# Minibinder variants against a DUF503 domain-containing protein

The target was a DUF503 domain-containing protein from Magnetococcales.

Target sequence: MTMFIAVLELQLDLPGVHGLKQKRGLIKGLLQRIHKNHHAAVAEVDLLDHWQSAMIGCALVGNEAAVLQRRMQKIVDAIERDSSGVVLVDYQVDILS

Starting binder: MKGVTKEEAKKAKAAFPEFMKLNSAFLKALGSSSKKERKAAADYVKHVYKNAKYLRIYLHLFK

Here is the predicted structure of the unmutated complex.
Amino acid sequence: MTMFIAVLELQLDLPGVHGLKQKRGLIKGLLQRIHKNHHAAVAEVDLLDHWQSAMIGCALVGNEAAVLQRRMQKIVDAIERDSSGVVLVDYQVDILS
Amino acid sequence: MKGVTKEEAKKAKAAFPEFMKLNSAFLKALGSSSKKERKAAADYVKHVYKNAKYLRIYLHLFK
């Protein structure tokens, strides 16, 4: 049996945010939706004190790399369509094997 | 994975047990209070994000 670890990095801009408390509320909601809808471990992993930027990490573990890749792409697609005021600047999927 | 140094291998051997510990803690937290579950998830993701290189090295060397 082979173990794979998938990592998704999401670089976001938040152009409508005008304070750290506003950012934290927006990001908290986003993290909750990712966790609930995609069953992924998720957290803000960098840029914590920046109002209009965020780096979000997602992680999955499984036994089929192709399945993990597709699940990460579904998260990316959902972020691109998210209407909460986040703008996806860049993303990267990495499968560790 | 050519060119892995002794120091990189040592860091990989430290990072992987911690990954497994955090992964287990996240799985145990599923279905508990949302604060505990989110903290366990965050700890797990932050470790993976910070140590991805060493986790990859470990899987290559010790698979």
């Amino acid at each position: 049996m082979t173990m794979f670890i998938a990592v998704l990095e999401l670089q976001l801009d938040l152009p409508g945010v005008h304070g750290l408390k506003q950012k934290r509320g927006l990001i908290k909601g986003l993290l909750q939706r990712i966790h609930k809808n995609h069953h992924a471990a998720v957290a803000e992993v960098d840029l914590l004190d920046h109002w209009q930027s965020a780096m979000i990490g997602c992680a999955l573990v499984g036994n089929e790399a192709a399945v993990l890749q597709r699940r990460m792409q579904k998260i990316v697609d959902a972020i691109e369509r998210d209407s909460s005021g986040v703008v996806l600047v860049d993303y990267q999927v990495d499968i560790l094997s | 994975m050519k060119g892995v140094t002794k120091e990189e291998a040592k860091k990989a051997k430290a990072a992987f047990p911690e990954f497994m510990k955090l992964n287990s803690a996240f799985l145990k937290a599923l279905g508990s209070s949302s604060k505990k579950e989110r903290k366990a998830a965050a700890d797990y993701v932050k470790h993976v994000y910070k140590n991805a290189k060493y986790l990859r090295i470990y899987l290559h060397l010790f698979k």

All structures and substitution effects were computed, not measured.

1. A52Y/R56F was strongly disfavored by the calculation relative to the starting binder. In the binder's second helix, Arg56 had formed a salt bridge with target Asp94, hydrogen-bonded to the Ile95 backbone and rested against Leu96, which binder Ala52 grazed. The candidate could not be placed reliably. Lost polar bonds or crowding by the two rings may have been responsible.

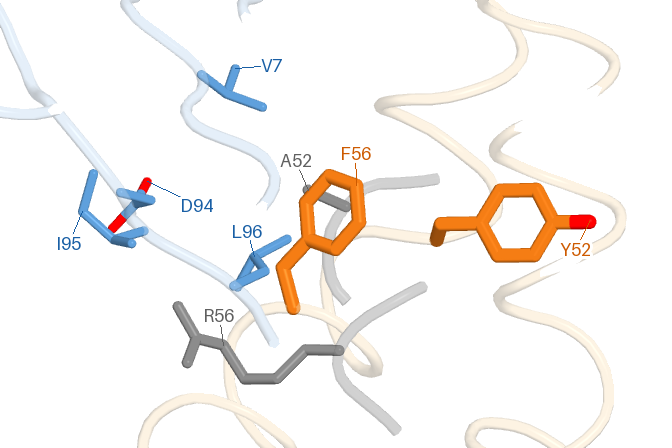
A52Y/R56F near target Val7, Asp94, Ile95 and Leu96, with old side chains gray, new ones orange and target residues blue. Here and below, any dashes link polar atoms that lie close in one sampled model; the text goes by what most predictions agree on, which may be fewer bonds.

2. With R38M/K63Q, predicted affinity rose sharply, and this candidate became the incumbent. Binder Arg38, in the second helix, had sat near the like-charged target Lys28, whereas methionine packed against target Leu31, Gln32 and His35. At the binder's C-terminus, Gln63 met target Thr2 and Met3 and hydrogen-bonded to the latter's backbone, where lysine had made no lasting contact. Relief of repulsion and the new contacts probably outweighed the separation of binder Val48 from target Val7.

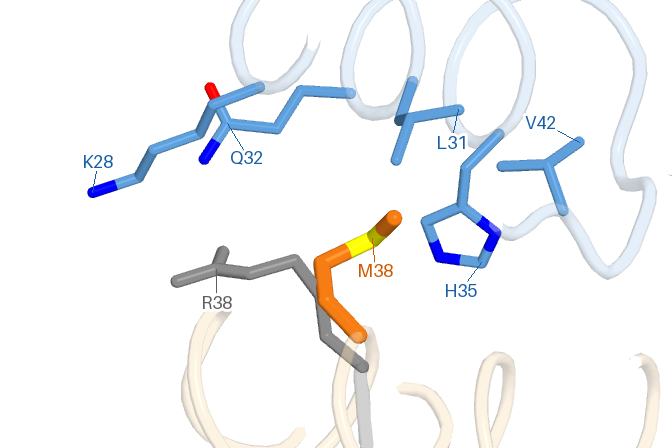
R38M among target Lys28, Leu31, Gln32 and His35.

3. F26R/Q63F left predicted binding about the same and was not kept. Phe26, in the binder's first helix, had lain against target His35 and Ala41, while arginine only brushed Ala41. Binder Phe63 still touched target Met3 but lacked the backbone hydrogen bond. Neither that bond nor the ring at position 26 seemed essential, although shifts in packing elsewhere may have compensated.

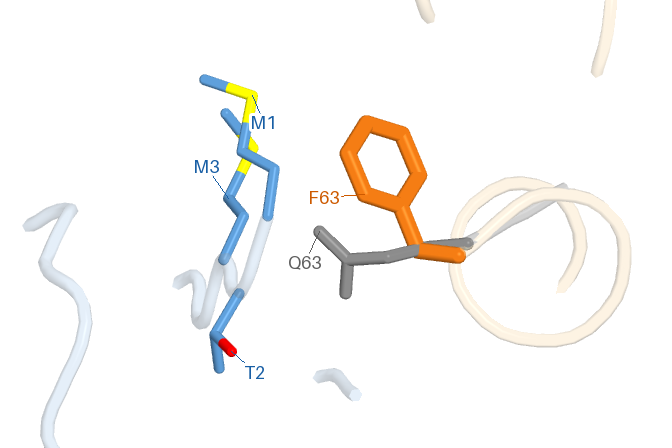
Q63F beside target Met1, Thr2 and Met3.

4. The predicted effect of R56M/Q63E was strongly negative. Binder Met56 lost the bonds to target Asp94 and Ile95 and scarcely reached Leu96. Binder Glu63 exchanged target Thr2 and Met3 for Met1. Removing the positive charge near Asp94 was a plausible cause, but could not be separated from the change at the terminus.

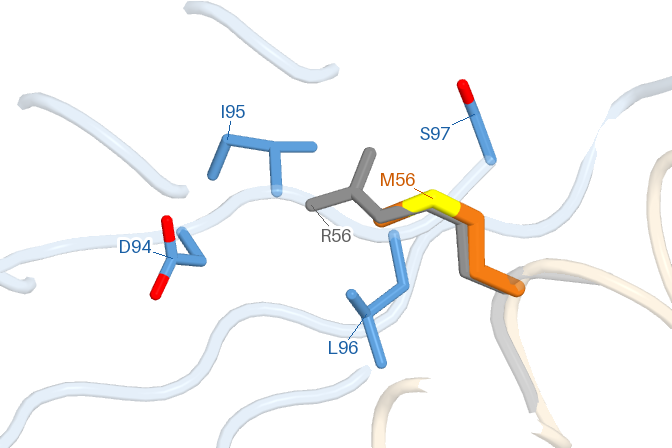
R56M with target Asp94, Ile95 and Leu96.

5. M38R/Y49F was predicted to impair binding severely. The binder shifted, taking residue 38 away from the target helix and breaking the salt bridge to target Asp94. Tyr49, in the binder's second helix, had hydrogen-bonded to target Glu9 and contacted target Val45, whereas phenylalanine ended up at target Met3. The restored charge, the missing hydroxyl or both may have destabilized the earlier arrangement.

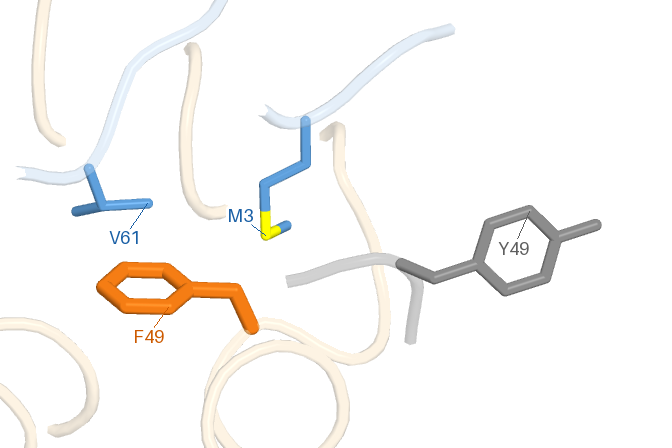
Y49F with target Met3 and Val61, the old binder superimposed on the candidate's pose.

6. Predicted affinity fell with F26V/Q63Y. Binder Val26 did not maintain the packing against target His35 and Ala41, and binder Tyr63 lay on target Met1 and Met3 without the hydrogen bond. Binder Met20 also left Met3. Since candidate 3 had tolerated an aromatic terminus, the short reach of valine was the likelier cause.

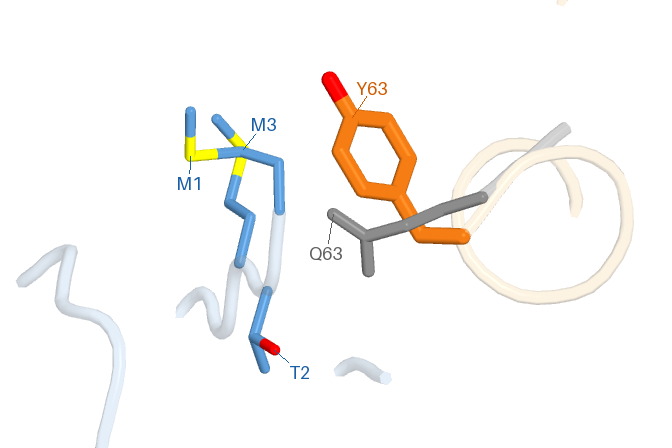
Q63Y next to target Met1, Thr2 and Met3.

7. M20Q/K46F was neutral in the calculation, so the incumbent stayed. In the binder's first helix, Gln20 gave up methionine's contact with target Met3. In the second, Phe46 settled against target Val45, which lysine had only skimmed. Either the loss and the gain offset each other or neither mattered much.

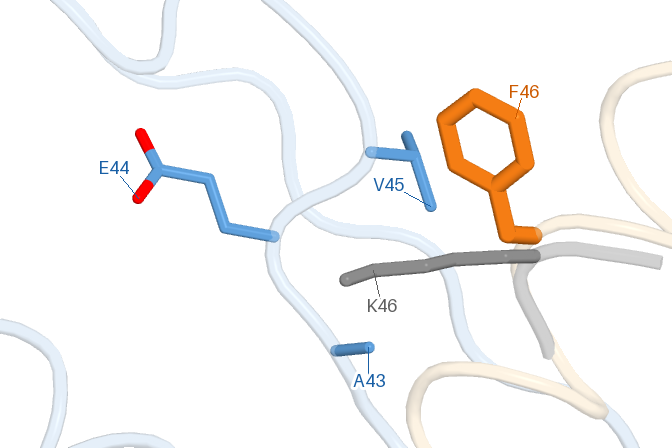
K46F alongside target Ala43, Glu44 and Val45.

8. The calculation heavily disfavored F16L/V45I. Leu16, in the binder's first helix, lost the contact that phenylalanine had made with target Met3. Binder Val45, in the second helix, had sat on target Ala41, Val42, Ala43 and Gly57, and isoleucine additionally reached Cys58 and Ala59, while binder Leu59 parted from target Ile5. More contacts need not mean a better fit: the larger residue may have propped the helix off the sheet, though losing Phe16 could also explain the result.

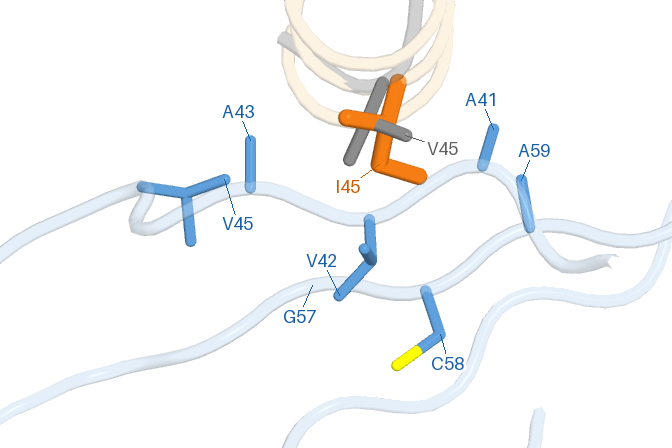
V45I over target Ala41, Val42, Ala43, Gly57, Cys58 and Ala59.

9. S34A/Y44L was predicted to improve binding and became the incumbent. Both positions lay in the binder's second helix. Ala34 dropped serine's marginal contact with target Gln32, and Leu44 only grazed target Ala41, where tyrosine had packed against both Ala41 and Ala59. These contacts did not explain the gain. Alanine and leucine are good helix formers, which may have contributed.

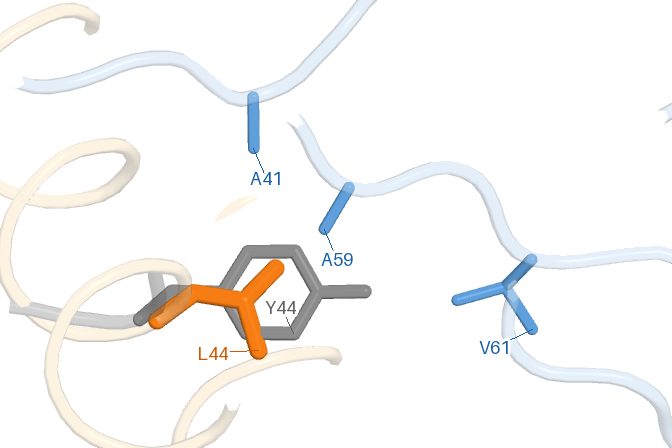
Y44L near target Ala41, Ala59 and Val61.

10. M20S/F26H made little difference to predicted affinity and was not carried forward. Binder Ser20 lost touch with target Met3. Binder His26 stayed against target Ala41 and hydrogen-bonded to target His35, while binder Glu37 lost its own bond to that histidine. One polar partner apparently stood in for another.

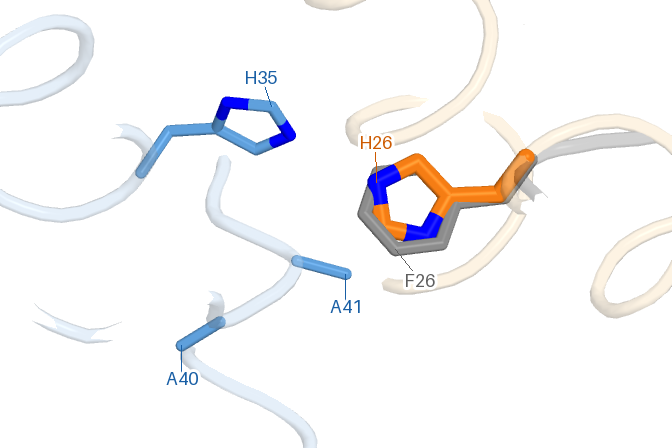
F26H with target His35, Ala40 and Ala41.

11. F26Q/A42M had a large negative predicted effect. No dependable model of the complex emerged. Ala42, in the binder's second helix, had lain just within reach of target Val42 and Ala43, so there may have been no room for methionine. The loss of binder Phe26 from target His35 and Ala41 could have added to this, although other polar replacements had been tolerated.

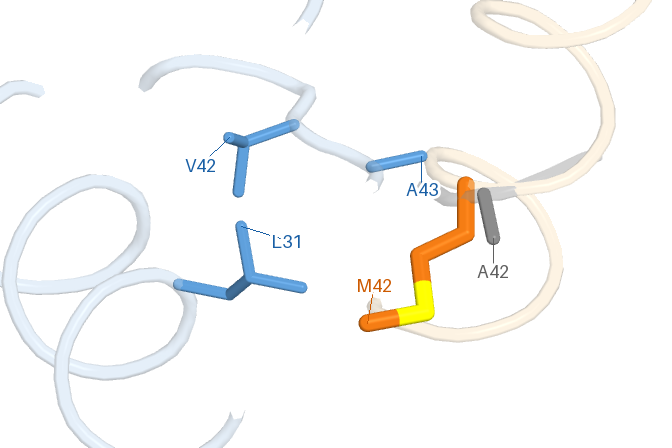
A42M with target Leu31, Val42 and Ala43.

12. E37K/Y49A lowered predicted affinity. In the binder's second helix, Lys37 lost glutamate's hydrogen bond to target His35, and neighboring Met38 also lost contact with that residue. Binder Ala49 was too short to reproduce tyrosine's packing against target Glu9 and Val45. Either site could have accounted for the decline.

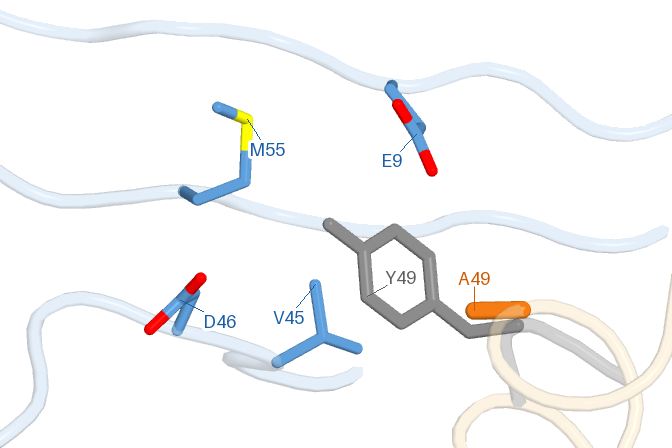
Y49A near target Glu9, Val45, Asp46 and Met55.

13. The calculation rated N23Y/R56K about level with the incumbent, which was retained. Tyr23, in the binder's first helix, packed against target Val61, which asparagine had hardly reached. Binder Lys56 remained on target Leu96 without the bonds to Asp94 and Ile95. A positive charge may have sufficed there, or the tyrosine may have made up for a loss.

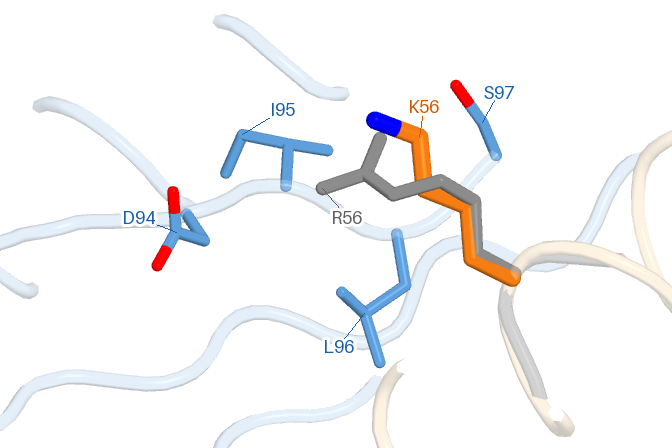
R56K beside target Asp94, Ile95 and Leu96.

14. Predicted binding was essentially unchanged by M20A/L30D, which was not adopted. Binder Ala20 no longer reached target Met3, and Asp30, in a binder loop, lost leucine's slight contact with target His35. The hydrogen bond from binder Glu37 to His35 also disappeared, suggesting that these interactions were all dispensable.

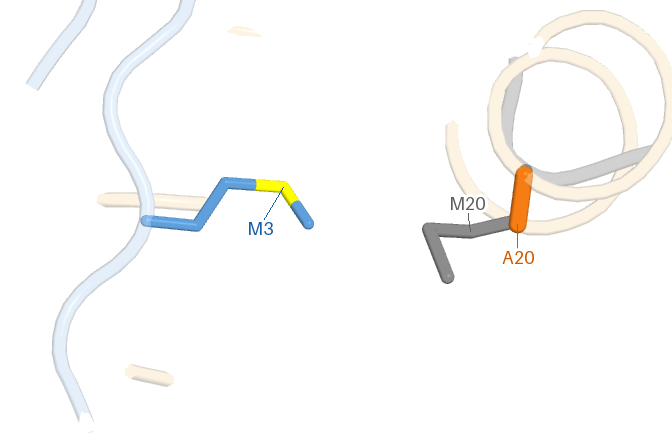
M20A with target Met3.

15. N23Y/K46F had no appreciable predicted effect, and the incumbent stood. Binder Tyr23 and Phe46 turned glancing contacts into packing against target Val61 and Val45, respectively. Because the two rings brought no benefit together, it seemed less likely that they had masked substantial losses in candidates 7 and 13.

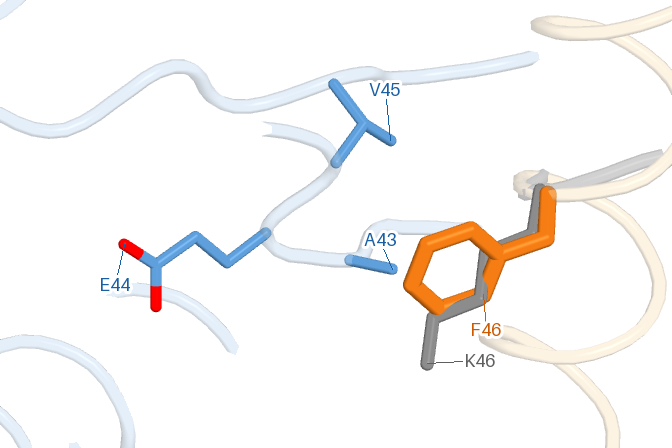
K46F near target Ala43, Glu44 and Val45.

16. With Y49N/R56L, predicted affinity fell steeply. The binder's position became uncertain, so no new contacts could be assigned. The substitutions removed both the ring that had covered target Glu9 and Val45 and the charge that had paired with target Asp94. The result fitted earlier declines involving these positions without showing which mattered more.

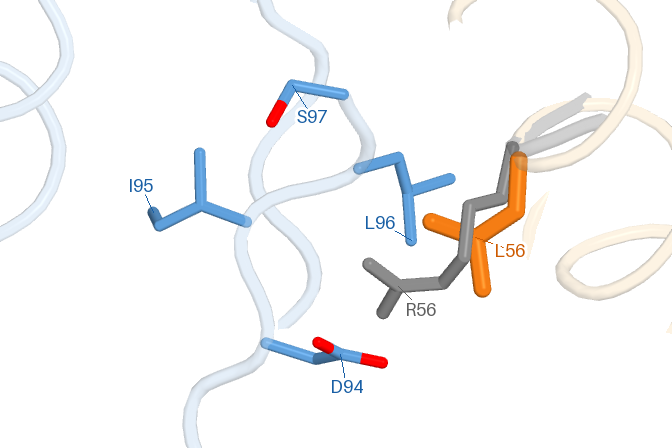
R56L with target Asp94, Ile95 and Leu96, the candidate superimposed on the incumbent's pose.

17. A52L/L59W was disfavored by the calculation. Binder Leu52 touched target Leu96, as alanine had. Late in the second helix, binder Trp59 kept leucine's contacts with target Ile5 and Leu96, added Met3 and Ser97, and hydrogen-bonded to the Met3 backbone. However, binder Leu55 left target Ile5, binder Arg56 lost its bond to target Ile95, and binder Gln63 left target Thr2. The added bulk probably displaced these neighbors.

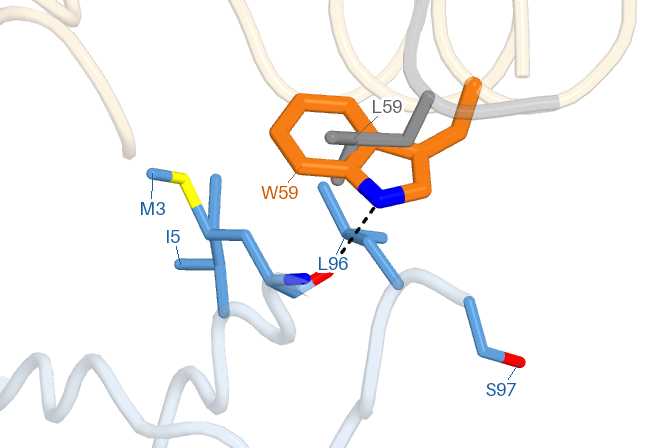
L59W among target Met3, Ile5, Leu96 and Ser97.

The best design was candidate 9, which carried S34A/R38M/Y44L/K63Q. The calculation favored it strongly over the starting binder, and its interface was modelled with confidence.

Final binder: MKGVTKEEAKKAKAAFPEFMKLNSAFLKALGSSAKKEMKAAADLVKHVYKNAKYLRIYLHLFQ

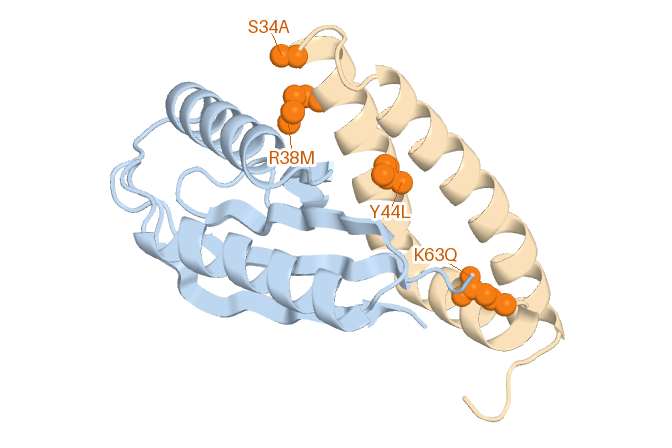
The final complex, with the target pale blue, the binder pale orange and the S34A/R38M/Y44L/K63Q side chains as orange spheres.

Overall, the predictions favored a binder that laid mostly nonpolar side chains across the target's sheet and adjacent helix. On the sheet, they favored a compact binder Val45 over target Ala41 to Ala43 and Gly57, binder Tyr49 at target Glu9 and Val45, and a positive residue at binder position 56 near target Asp94. At the helix, they favored an uncharged binder Met38 against target Leu31, Gln32 and His35, with phenylalanine at binder position 26, where histidine and arginine were also tolerated. Binder Phe16, Phe19 and Gln63 covered the target's N-terminal segment, and the aliphatic binder residues Ala52, Leu55 and Leu59 covered target Ile5 and Leu96. Binder Ala34 and Leu44 were favored together despite little contact, while positions 20, 23, 30 and 46 appeared permissive.

The predictions disfavored candidates with arginine at binder position 38, an uncharged residue at 56, valine at 26, a replacement for Phe16 or Tyr49, or extra bulk at 42, 45, 52 or 59. Because substitutions came in pairs, each preference at a single position remained an inference.